Editing a nanobody against GCN5, one candidate at a time

The target was the N-acetyltransferase GCN5 from Tritrichomonas foetus, possibly just one domain of it: MSSQQAREYFWKSERIGFSKWRETDLDLAKSLWGDKEVSKYVFISEPTEQMIIDRFHSELENQAKYGVAYWPIFTLCDNEFIGVTGLKAYSFEPGDTLEGCYMLGYHLMKNAWGKGYATEAAKACVKYAFENLNASNIFAGHHPHNEASGKVLLKSGFYLKMSIFFPFTKMNHPIYYYKKDDRCLVKWMEDPEAYFKKLESYKGAKKP
The starting binder was a nanobody, numbered here straight along the chain: EVQLVESGGGLVQAGGSLRLSCVASGITIGYDLRAWYRQPPGNERDWVATIEGESTIYADSVKGRFTVSRDNAKNTLYLQMNSLEPEDTATYYCWDDNRGIWGQGTLVTVSS

Modelled complex:
């Protein structure tokens, strides 16, 4: 047997199939994150090939360890790779435990933009999280200059909860929620104002 | 299990220097986004510095005094701290963004 197994989808929307990352998928990751327009808000600076390889391996690790990743997604009609949409389960603070709480993200190939794929994929991913992962809350944020991302989140049923200062960019980032219940709360999601008042002691921080 | 372990903290006089290390295990440290944070006694955690690829970014309070770097052969992230001030007293933590993990911290005490 000399060929790879056909692409399998573990989840689907009307037009989009979600697949697991395979160790042989590095070229997909390079095609996505190697595009400067796609990576504009993904990395602090233009990524090197090695940075893309490292990001790909971190997605494989997250998939294996937590059962979630920013999964590769494909069109169902012709199995064309169109980008990633998925979930992260990780802590923003030492000692926080996220159980049932996920961060949603999506990065699409440039030729897939403007076709409603991001909104469709985000909605499907939210449904997956609630139905298969017993999620309590899904949150997402974006770089303030990435207004298209905010529009996708609103169309996907997320609501704008707040803006928070991110030291990496020295800017206030909008944070959106899609909440089912209160089983899982990250400290800053529970009382964002109290949490970010404490961050006012951070030198160089600016309020909106 | 993936772990980040900080070391190199201790007691130092104002104006002095220390180099902190963060050794990763269970993963190969690469060019992923990594950061140093610190938590002064009785206060919330403050961001100190970030490195991704060859790009570095620093909090205004440490710019010009601290340098973040990495040595991939040793699977280690470093924070070189010079011209230390009593206000730099804190527990210092390293952070891996893509994997969402923190180190356990190393205490730095700067005496006047």
């Amino acid at each position: 047997m000399s060929s790879q197994q056909a692409r399998e989808y573990f989840w689907k929307s009307e037009r989009i199939g979600f697949s697991k990352w395979r160790e042989t998928d590095l070229d997909l990751a390079k095609s996505l994150w190697g595009d400067k327009e796609v990576s504009k808000y993904v990395f602090i600076s233009e990524p090197t090939e090695q940075m893309i390889i490292d990001r790909f391996h971190s997605e494989l690790e997250n998939q294996a360890k937590y059962g979630v990743a920013y999964w590769p997604i494909f069109t169902l009609c012709d199995n064309e790779f169109i980008g990633v949409t998925g979930l992260k389960a990780y802590s923003f603070e030492p000692g926080d435990t996220l159980e049932g709480c996920y961060m949603l993200g999506y990065h699409l190939m440039k030729n897939a933009w403007g076709k409603g794929y991001a909104t469709e994929a985000a909605k499907a991913c939210v449904k997956y999280a609630f139905e298969n992962l017993n999620a309590s809350n899904i949150f997402a944020g974006h770089h303030p200059h990435n207004e298209a991302s905010g529009k996708v989140l609103l169309k996907s049923g997320f609501y704008l909860k707040m803006s928070i200062f991110f030291p990496f960019t020295k800017m206030n980032h909008p944070i959106y929620y899609y909440k089912k219940d209160d089983r899982c709360l990250v400290k800053w999601m529970e009382d964002p104002e109290a949490y970010f008042k404490k961050l006012e002691s951070y030198k160089g921080a600016k309020k909106p | 299990e993936v772990q980040l372990v900080e070391s190199g903290g201790g007691l130092v006089q104002a104006g002095g220097s220390l180099r902190l290390s963060c050794v990763a295990s269970g993963i190969t440290i690469g060019y992923d986004l990594r950061a140093w944070y610190r938590q002064p006694p009785g206060n919330e955690r403050d961001w100190v510095a970030t490195i991704e690829g060859e790009s570095t970014i620093y909090a205004d309070s440490v710019k010009g005094r601290f340098t973040v770097s990495r040595d991939n052969a040793k699977n280690t992230l470093y924070l070189q701290m010079n011209s230390l001030e009593p206000e730099d007293t804190a527990t210092y933590y390293c952070w891996d963004d893509n994997r969402g993990i923190w180190g356990q911290g190393t205490l730095v005490t700067v005496s006047s």
Every structure described here was computed, and so was the direction of every binding change; none of it was confirmed by measurement.

The first candidate carried one edit, G53Y, in CDR2. The thing to know about G53Y is that it was predicted to weaken the interaction with the target. In the best design so far, still the starting one, G53 made only slight contact with the target's M51. The model could not place Y53 reliably, so there were no new contacts to judge. One inference is that this spot has little room for a side chain. G53 stayed.

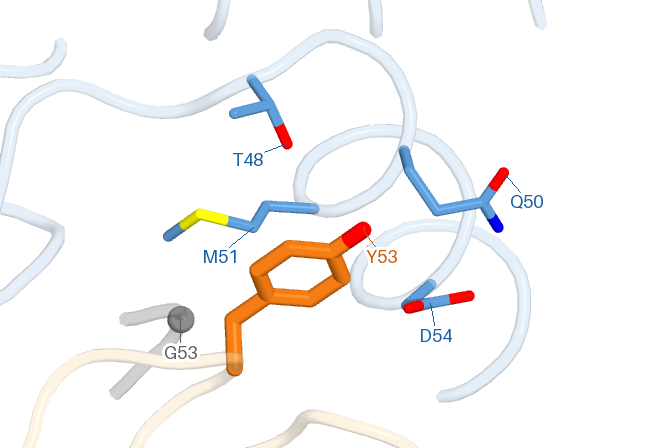
G53Y, with the old side chain in gray, the new one in orange and the target's T48, Q50, M51 and D54 in blue. These views use one predicted model apiece and draw its polar contacts as dashes; a bond that most other predictions lack is treated as absent in the text.

The second candidate also changed CDR2, with E52F. Should E52F be made, recognition of the target was expected to deteriorate badly. E52 rested against the target's F43, I44 and M51, and its side chain hydrogen-bonded to the backbone of I44. F52 had no dependable modelled position. Phenylalanine has a nonpolar side chain that cannot make that hydrogen bond, which probably contributed to the loss. The best design so far kept E52.

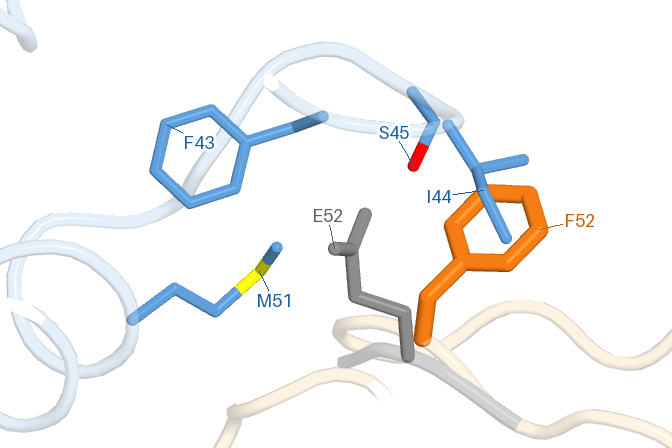
E52F, the variant laid onto the earlier design's pose, with the target's F43, I44, S45 and M51.

Next came R99E, in CDR3. Looking at R99E, the predicted binding verdict was unfavorable. R99 lay against the target's S58 and formed a salt bridge with its E61. The edit replaced a positive side chain with a negative one, and the model offered no trustworthy placement for E99. The likely reason is charge: an acid facing E61 should be repelled where arginine was attracted. R99 was retained.

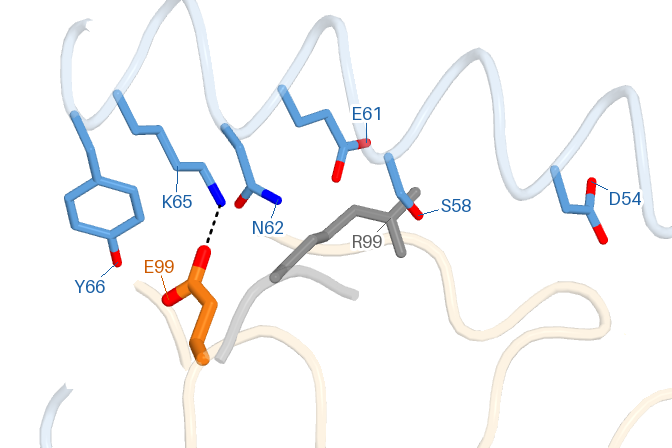
R99E, with the target's D54, S58, E61, N62, K65 and Y66.

The fourth candidate returned to position 52 with E52V. The thing to know about E52V is that it was predicted to weaken the interaction with the target severely. The contacts at stake were the same: packing on F43, I44 and M51, and the side-chain hydrogen bond to the backbone of I44. V52 could not be placed with confidence. Valine is smaller than phenylalanine but equally unable to make that bond, so the lost polarity may matter more than the size. E52 stayed again.

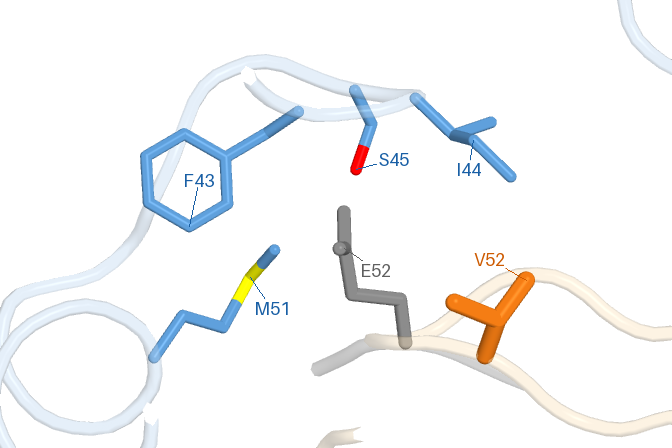
E52V, with the target's F43, I44, S45 and M51.

The fifth candidate moved to CDR1 with D32L. Should D32L be made, recognition of the target was expected to improve. D32 had sat against the target's D54, one negative charge close to another. L32 still packed on D54 and now reached R55 as well. Relief from that repulsion is a reasonable explanation. Elsewhere, E52 gained a hydrogen bond to the backbone of S45, and R99 gained one to N62, while N98 lost its backbone hydrogen bond to N62. D32L was carried forward, and the best design so far now had L32.

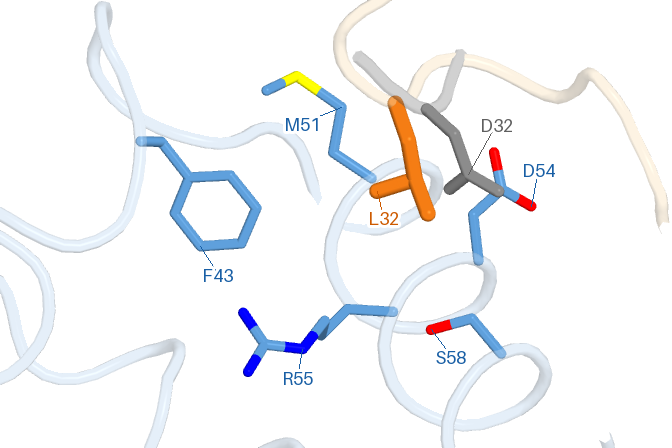
D32L, with the target's F43, M51, D54, R55 and S58.

On that new background, the sixth candidate tried G53V. Looking at G53V, the predicted binding verdict was strongly unfavorable. This time the new residue was placed, and V53 packed on the target's M51, which G53 had only grazed. So a contact was gained and the prediction still fell sharply. The contacts do not explain that, though it fits the earlier suspicion that position 53 tolerates side chains poorly. G53 was kept.

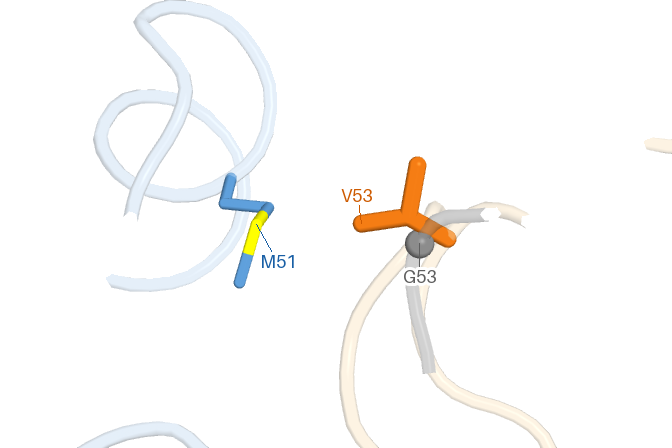
G53V, with the target's M51.

The seventh candidate carried G100F, in CDR3. The thing to know about G100F is that it was predicted to leave the interaction with the target about where it was. G100 had shared a backbone-to-backbone hydrogen bond with the target's S91. F100 instead packed on K88, and far from the edit G26 lost its backbone hydrogen bond to K65. Perhaps the new packing roughly paid for the lost bonds. With no predicted gain, the edit was not carried forward.

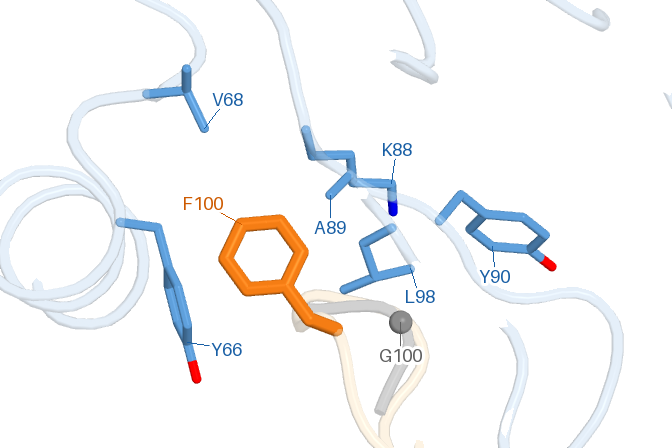
G100F, the old binder laid onto the new pose, with the target's Y66, V68, K88, A89, Y90 and L98.

The eighth candidate made four CDR1 edits together: T28S, I29F, G30N and L32Y. Should these be made, recognition of the target was expected to deteriorate badly. S28 kept the side-chain hydrogen bond to E61 that T28 had made, and added one from its backbone. Position 29 had no steady contact before or after. N30 brushed S58, where G30 had brushed D54. Y32 held on to R55 but no longer packed on D54. Around them, I57 gained packing on F168, Y31 lost both its packing on Q50 and its backbone hydrogen bond to D54, and R45 lost a salt bridge with E93. The group as a whole seems to have disturbed the helix contacts, but this candidate alone cannot say which edit was to blame. None was kept.

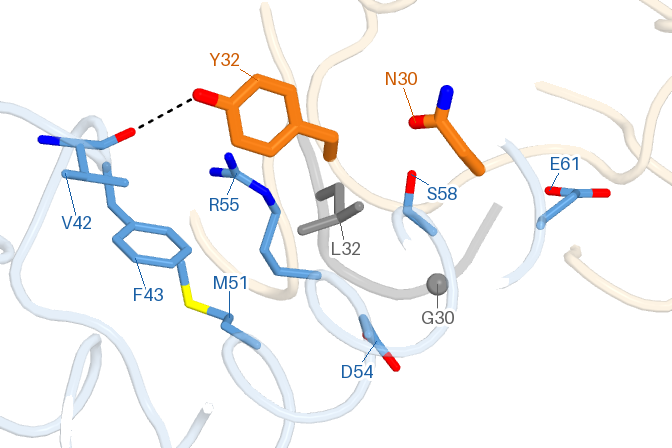
L32Y and G30N, with the target's V42, F43, M51, D54, R55, S58 and E61.

The ninth candidate isolated one of those edits, L32Y. Looking at L32Y by itself, the predicted binding verdict was unfavorable, though less severely so than for the group. Y32 again packed on R55 alone, where L32 had covered both D54 and R55, and E52 lost its hydrogen bond to the backbone of S45. The bulkier, aromatic tyrosine apparently suited this patch less well than leucine. L32 remained.

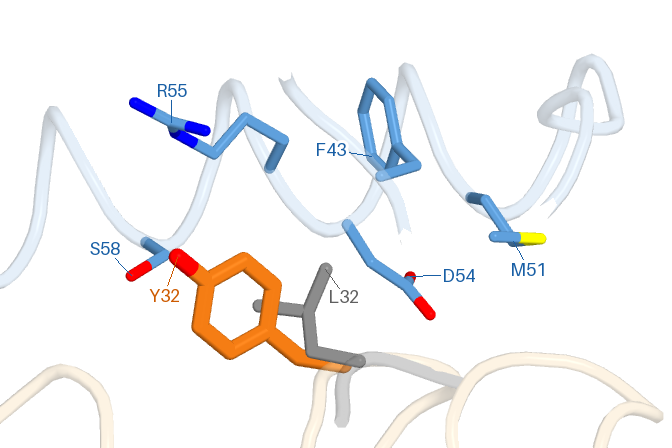
L32Y, with the target's F43, M51, D54, R55 and S58.

The tenth candidate was E52R. The thing to know about E52R is that it was predicted to weaken the interaction with the target severely. By now E52 was doing more: besides packing on F43, I44 and M51, its side chain hydrogen-bonded to the backbones of I44 and S45 and to S45's own side chain. R52 had no reliable modelled position. Arginine is polar too, so polarity alone does not seem to be enough; the reversed charge and larger size may have been the trouble. E52 stayed.

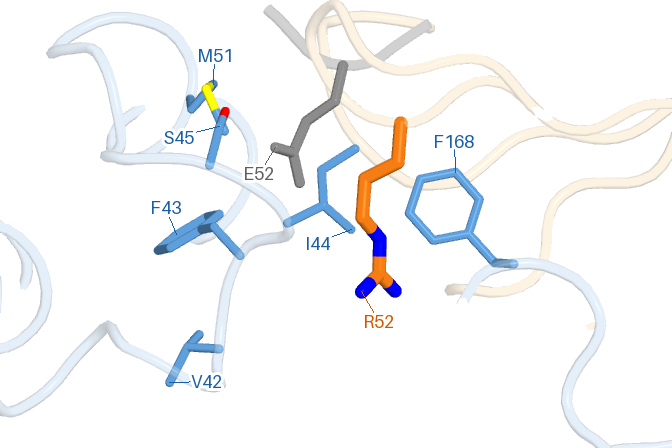
E52R, with the target's V42, F43, I44, S45, M51 and F168.

The eleventh candidate combined G30N, Y31N and R34K in CDR1 with E54D in CDR2. Should these be made, recognition of the target was expected to improve. N30 packed on D54, which G30 had only grazed. Y31 had packed on Q50 and used its backbone to hydrogen-bond to D54; N31 gave up the packing, kept the backbone bond and added a side-chain hydrogen bond to D54. Positions 34 and 54 had no steady target contact either way. Small polar side chains plausibly suit the acidic D54, but the four edits were not separated, so none earns the credit alone. All four were carried forward into the best design so far.

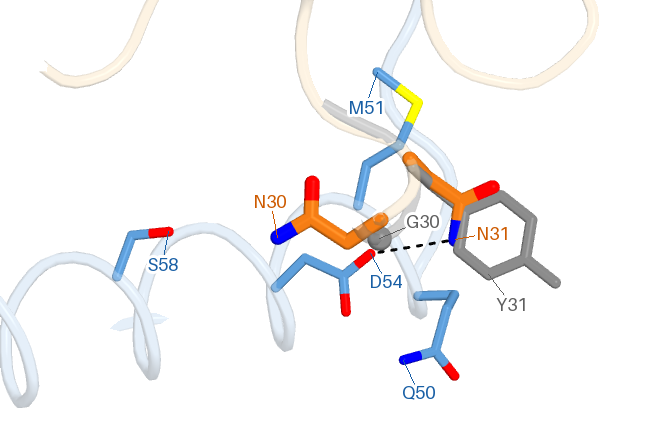
Y31N and G30N, with the target's Q50, M51, D54 and S58.

The twelfth candidate put aromatics through CDR1: I29F, N31Y, L32Y and K34Y. Looking at this set, the predicted binding verdict was strongly unfavorable. It put at risk N31's two hydrogen bonds to D54 and L32's packing on D54 and R55; positions 29 and 34 had no steady contact to lose. None of the four new residues could be placed dependably. L32Y had already looked harmful alone, so it may have contributed, but the rest cannot be divided up. The best design so far was unchanged.

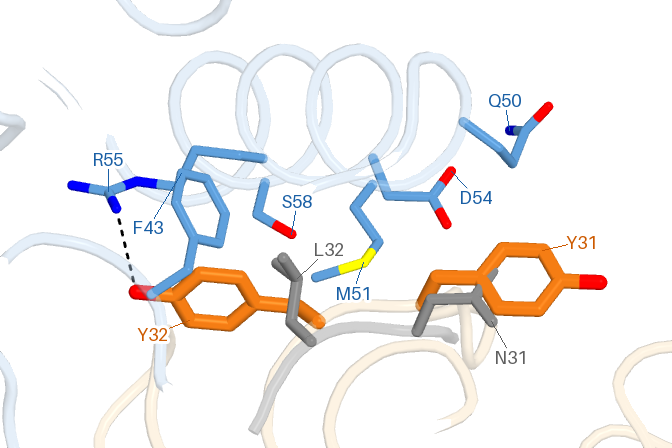
L32Y and N31Y, with the target's F43, Q50, M51, D54, R55 and S58.

The thirteenth candidate was T50G, in CDR2. The thing to know about T50G is that it was predicted to leave the interaction with the target nearly unaltered. T50 packed on the target's F168, and G50, with no side chain, scarcely reached it. Meanwhile I57 gained packing on F168, L32 gained packing on F43, and R99 lost its packing on Y66. Neighbors may have made up for what threonine gave. T50 was kept, since nothing was gained by replacing it.

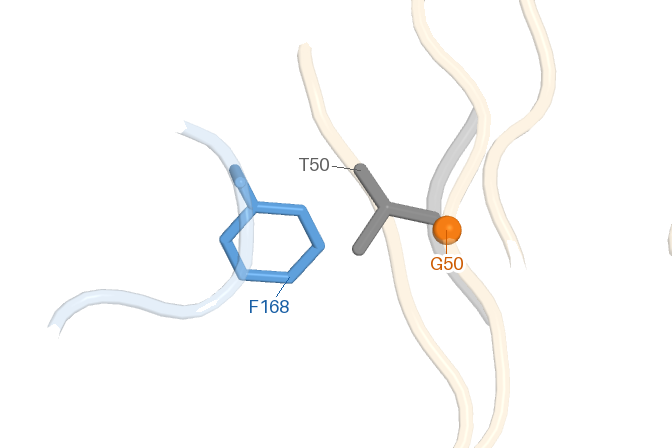
T50G, with the target's F168.

The fourteenth candidate joined G26R and L32R in CDR1 to W95F and D97G in CDR3. Should these be made, recognition of the target was expected to deteriorate badly. G26 had touched E61 and K65 lightly, L32 had packed on D54 and R55, W95 had packed on F168, and D97 had hydrogen-bonded to Y90. No replacement was placed with confidence. Glycine has no side chain to replace D97's bond, which may be part of the cost, but the four edits cannot be told apart. None was kept.

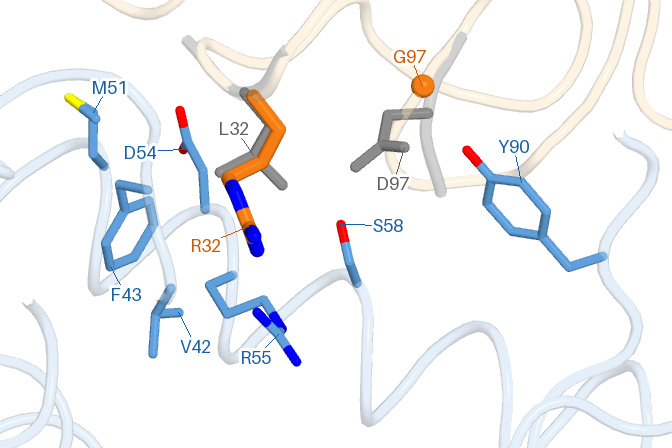
L32R and D97G, the variant laid onto the earlier design's pose, with the target's V42, F43, M51, D54, R55, S58 and Y90.

The fifteenth candidate combined L32I, Y58F, D97I and G100S. Looking at this set, the predicted binding verdict was strongly unfavorable. I32 kept the packing on D54 and R55. F58 lightly touched K170, where Y58 had no steady contact. S100 gained a side-chain hydrogen bond to the backbone of S91, and I57 gained packing on I44. On the other side, I97 packed on F168 but lost D97's hydrogen bond to Y90, and R99 lost its packing on Y66. The nonpolar isoleucine could not replace that bond, a possible but unproven cause. The best design so far stood.

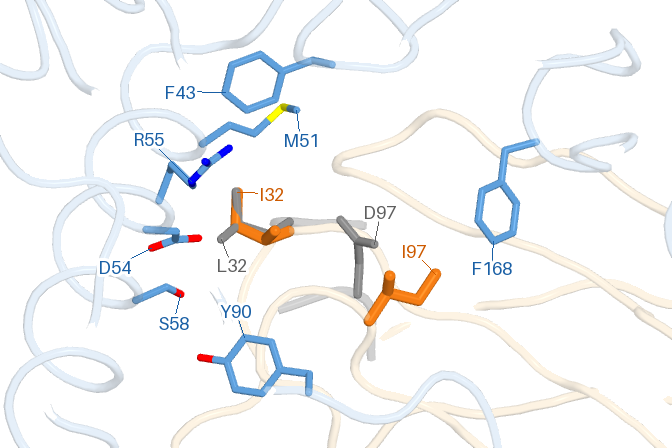
L32I and D97I, with the target's F43, M51, D54, R55, S58, Y90 and F168.

The sixteenth candidate was Y58Q, in CDR2. The thing to know about Y58Q is that it was predicted to weaken the interaction with the target. Neither Y58 nor Q58 made steady contact with it. The one recorded change was at R99, which lost its packing on Y66. T50G had lost the same contact without a predicted penalty, so the contacts leave this result largely unexplained. Y58 was kept.

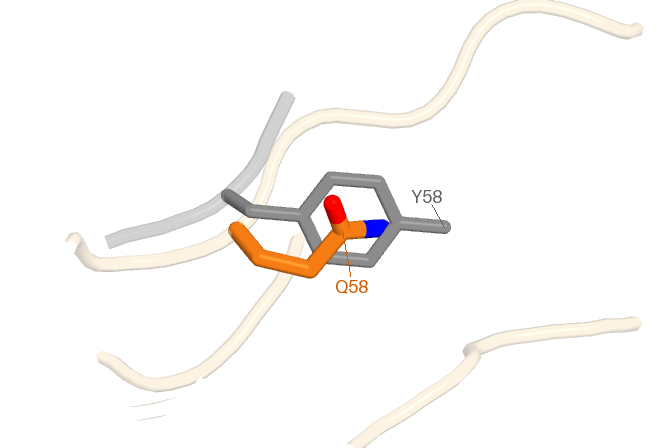
Y58Q, with no target residue close enough to be drawn.

The seventeenth candidate was E52W. Should E52W be made, recognition of the target was expected to deteriorate badly. W52 was placed well, kept the packing on F43, I44 and M51, and added F168. There were gains elsewhere too: V2 packed on Y66, and R99 and R45 made new hydrogen bonds, to S58 and to the backbone of F92. But W47 lost F168, R99 lost Y66, and all of E52's hydrogen bonds to I44 and S45 were gone. Extra packing evidently did not make up for them in the prediction. E52 stayed.

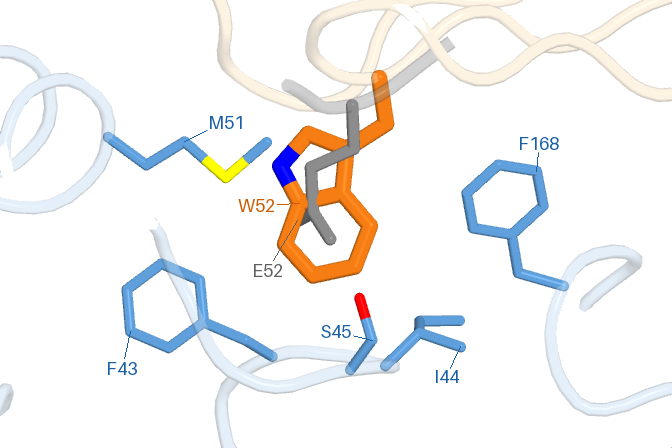
E52W, with the target's F43, I44, S45, M51 and F168.

The eighteenth candidate combined I27L, N31L, S55D and G100T. Looking at this set, the predicted binding verdict was unfavorable. L27 lost a light touch on E61. L31 packed on Q50 and M51 and kept the backbone hydrogen bond to D54, but not the side-chain one. D55 hydrogen-bonded to S45, which S55 had only brushed. T100 packed on K88, A89 and Y90 and hydrogen-bonded to the backbone of A89. I57 gained F168 while W47 lost it, and E52 lost both of its hydrogen bonds to S45. D55 may have displaced E52 there, though the edits were not separated. None was carried forward.

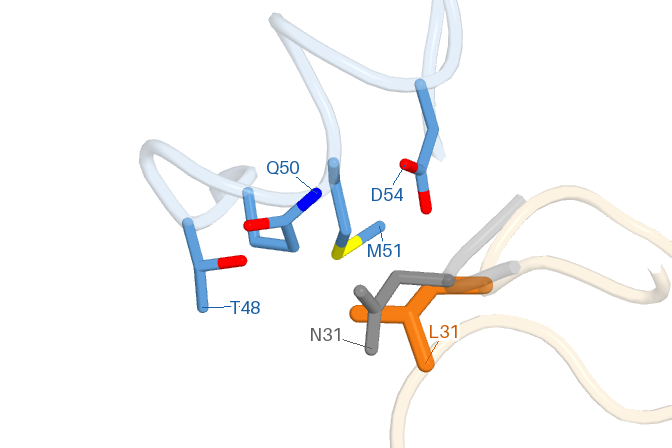
N31L, with the target's T48, Q50, M51 and D54.

The overall best was therefore the start plus D32L, G30N, Y31N, R34K and E54D, predicted to bind far better than the start: EVQLVESGGGLVQAGGSLRLSCVASGITINNLLKAWYRQPPGNERDWVATIEGDSTIYADSVKGRFTVSRDNAKNTLYLQMNSLEPEDTATYYCWDDNRGIWGQGTLVTVSS

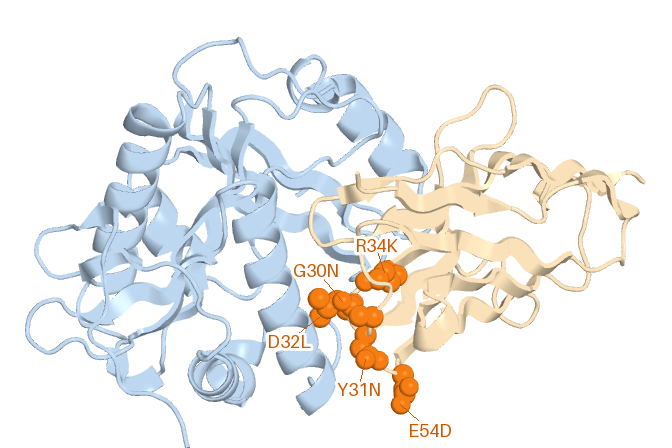
The whole final complex, with the target in pale blue, the binder in pale orange and the side chains that differ from the start as orange spheres.

So what did this target want, as far as the predictions go? At position 52 they favored glutamate most clearly: phenylalanine, valine, arginine and tryptophan all fared far worse, and even tryptophan's good packing did not replace the hydrogen bonds to I44 and S45. At position 32, facing D54 and R55, they favored leucine over aspartate, whose charge D54 likely repelled, and over tyrosine; isoleucine and arginine appeared only in losing groups. At 99 they favored a positive side chain near E61, not an acid. At 53 they favored glycine, since both side chains tried there did worse.

Other lessons were softer. Asparagines at 30 and 31 suited D54 in the winning group, but G30N also sat in a losing one, and neither was tested alone. D97's hydrogen bond to Y90 looks worth keeping, because both groups that removed it did far worse, though other edits came with them. Y58 was favored for reasons the contacts do not show. Position 50 tolerated glycine and position 100 tolerated phenylalanine, so they looked less demanding. L33, W47 and W95 packed on F168, and W102 on E93 and P94; of these only W95 was ever changed, and never alone, so nonpolar, mostly aromatic side chains there are a sensible default, not a tested rule. Above all, the predictions advise against trading a well-placed polar contact for more greasy surface, and against putting an acid beside D54 or E61.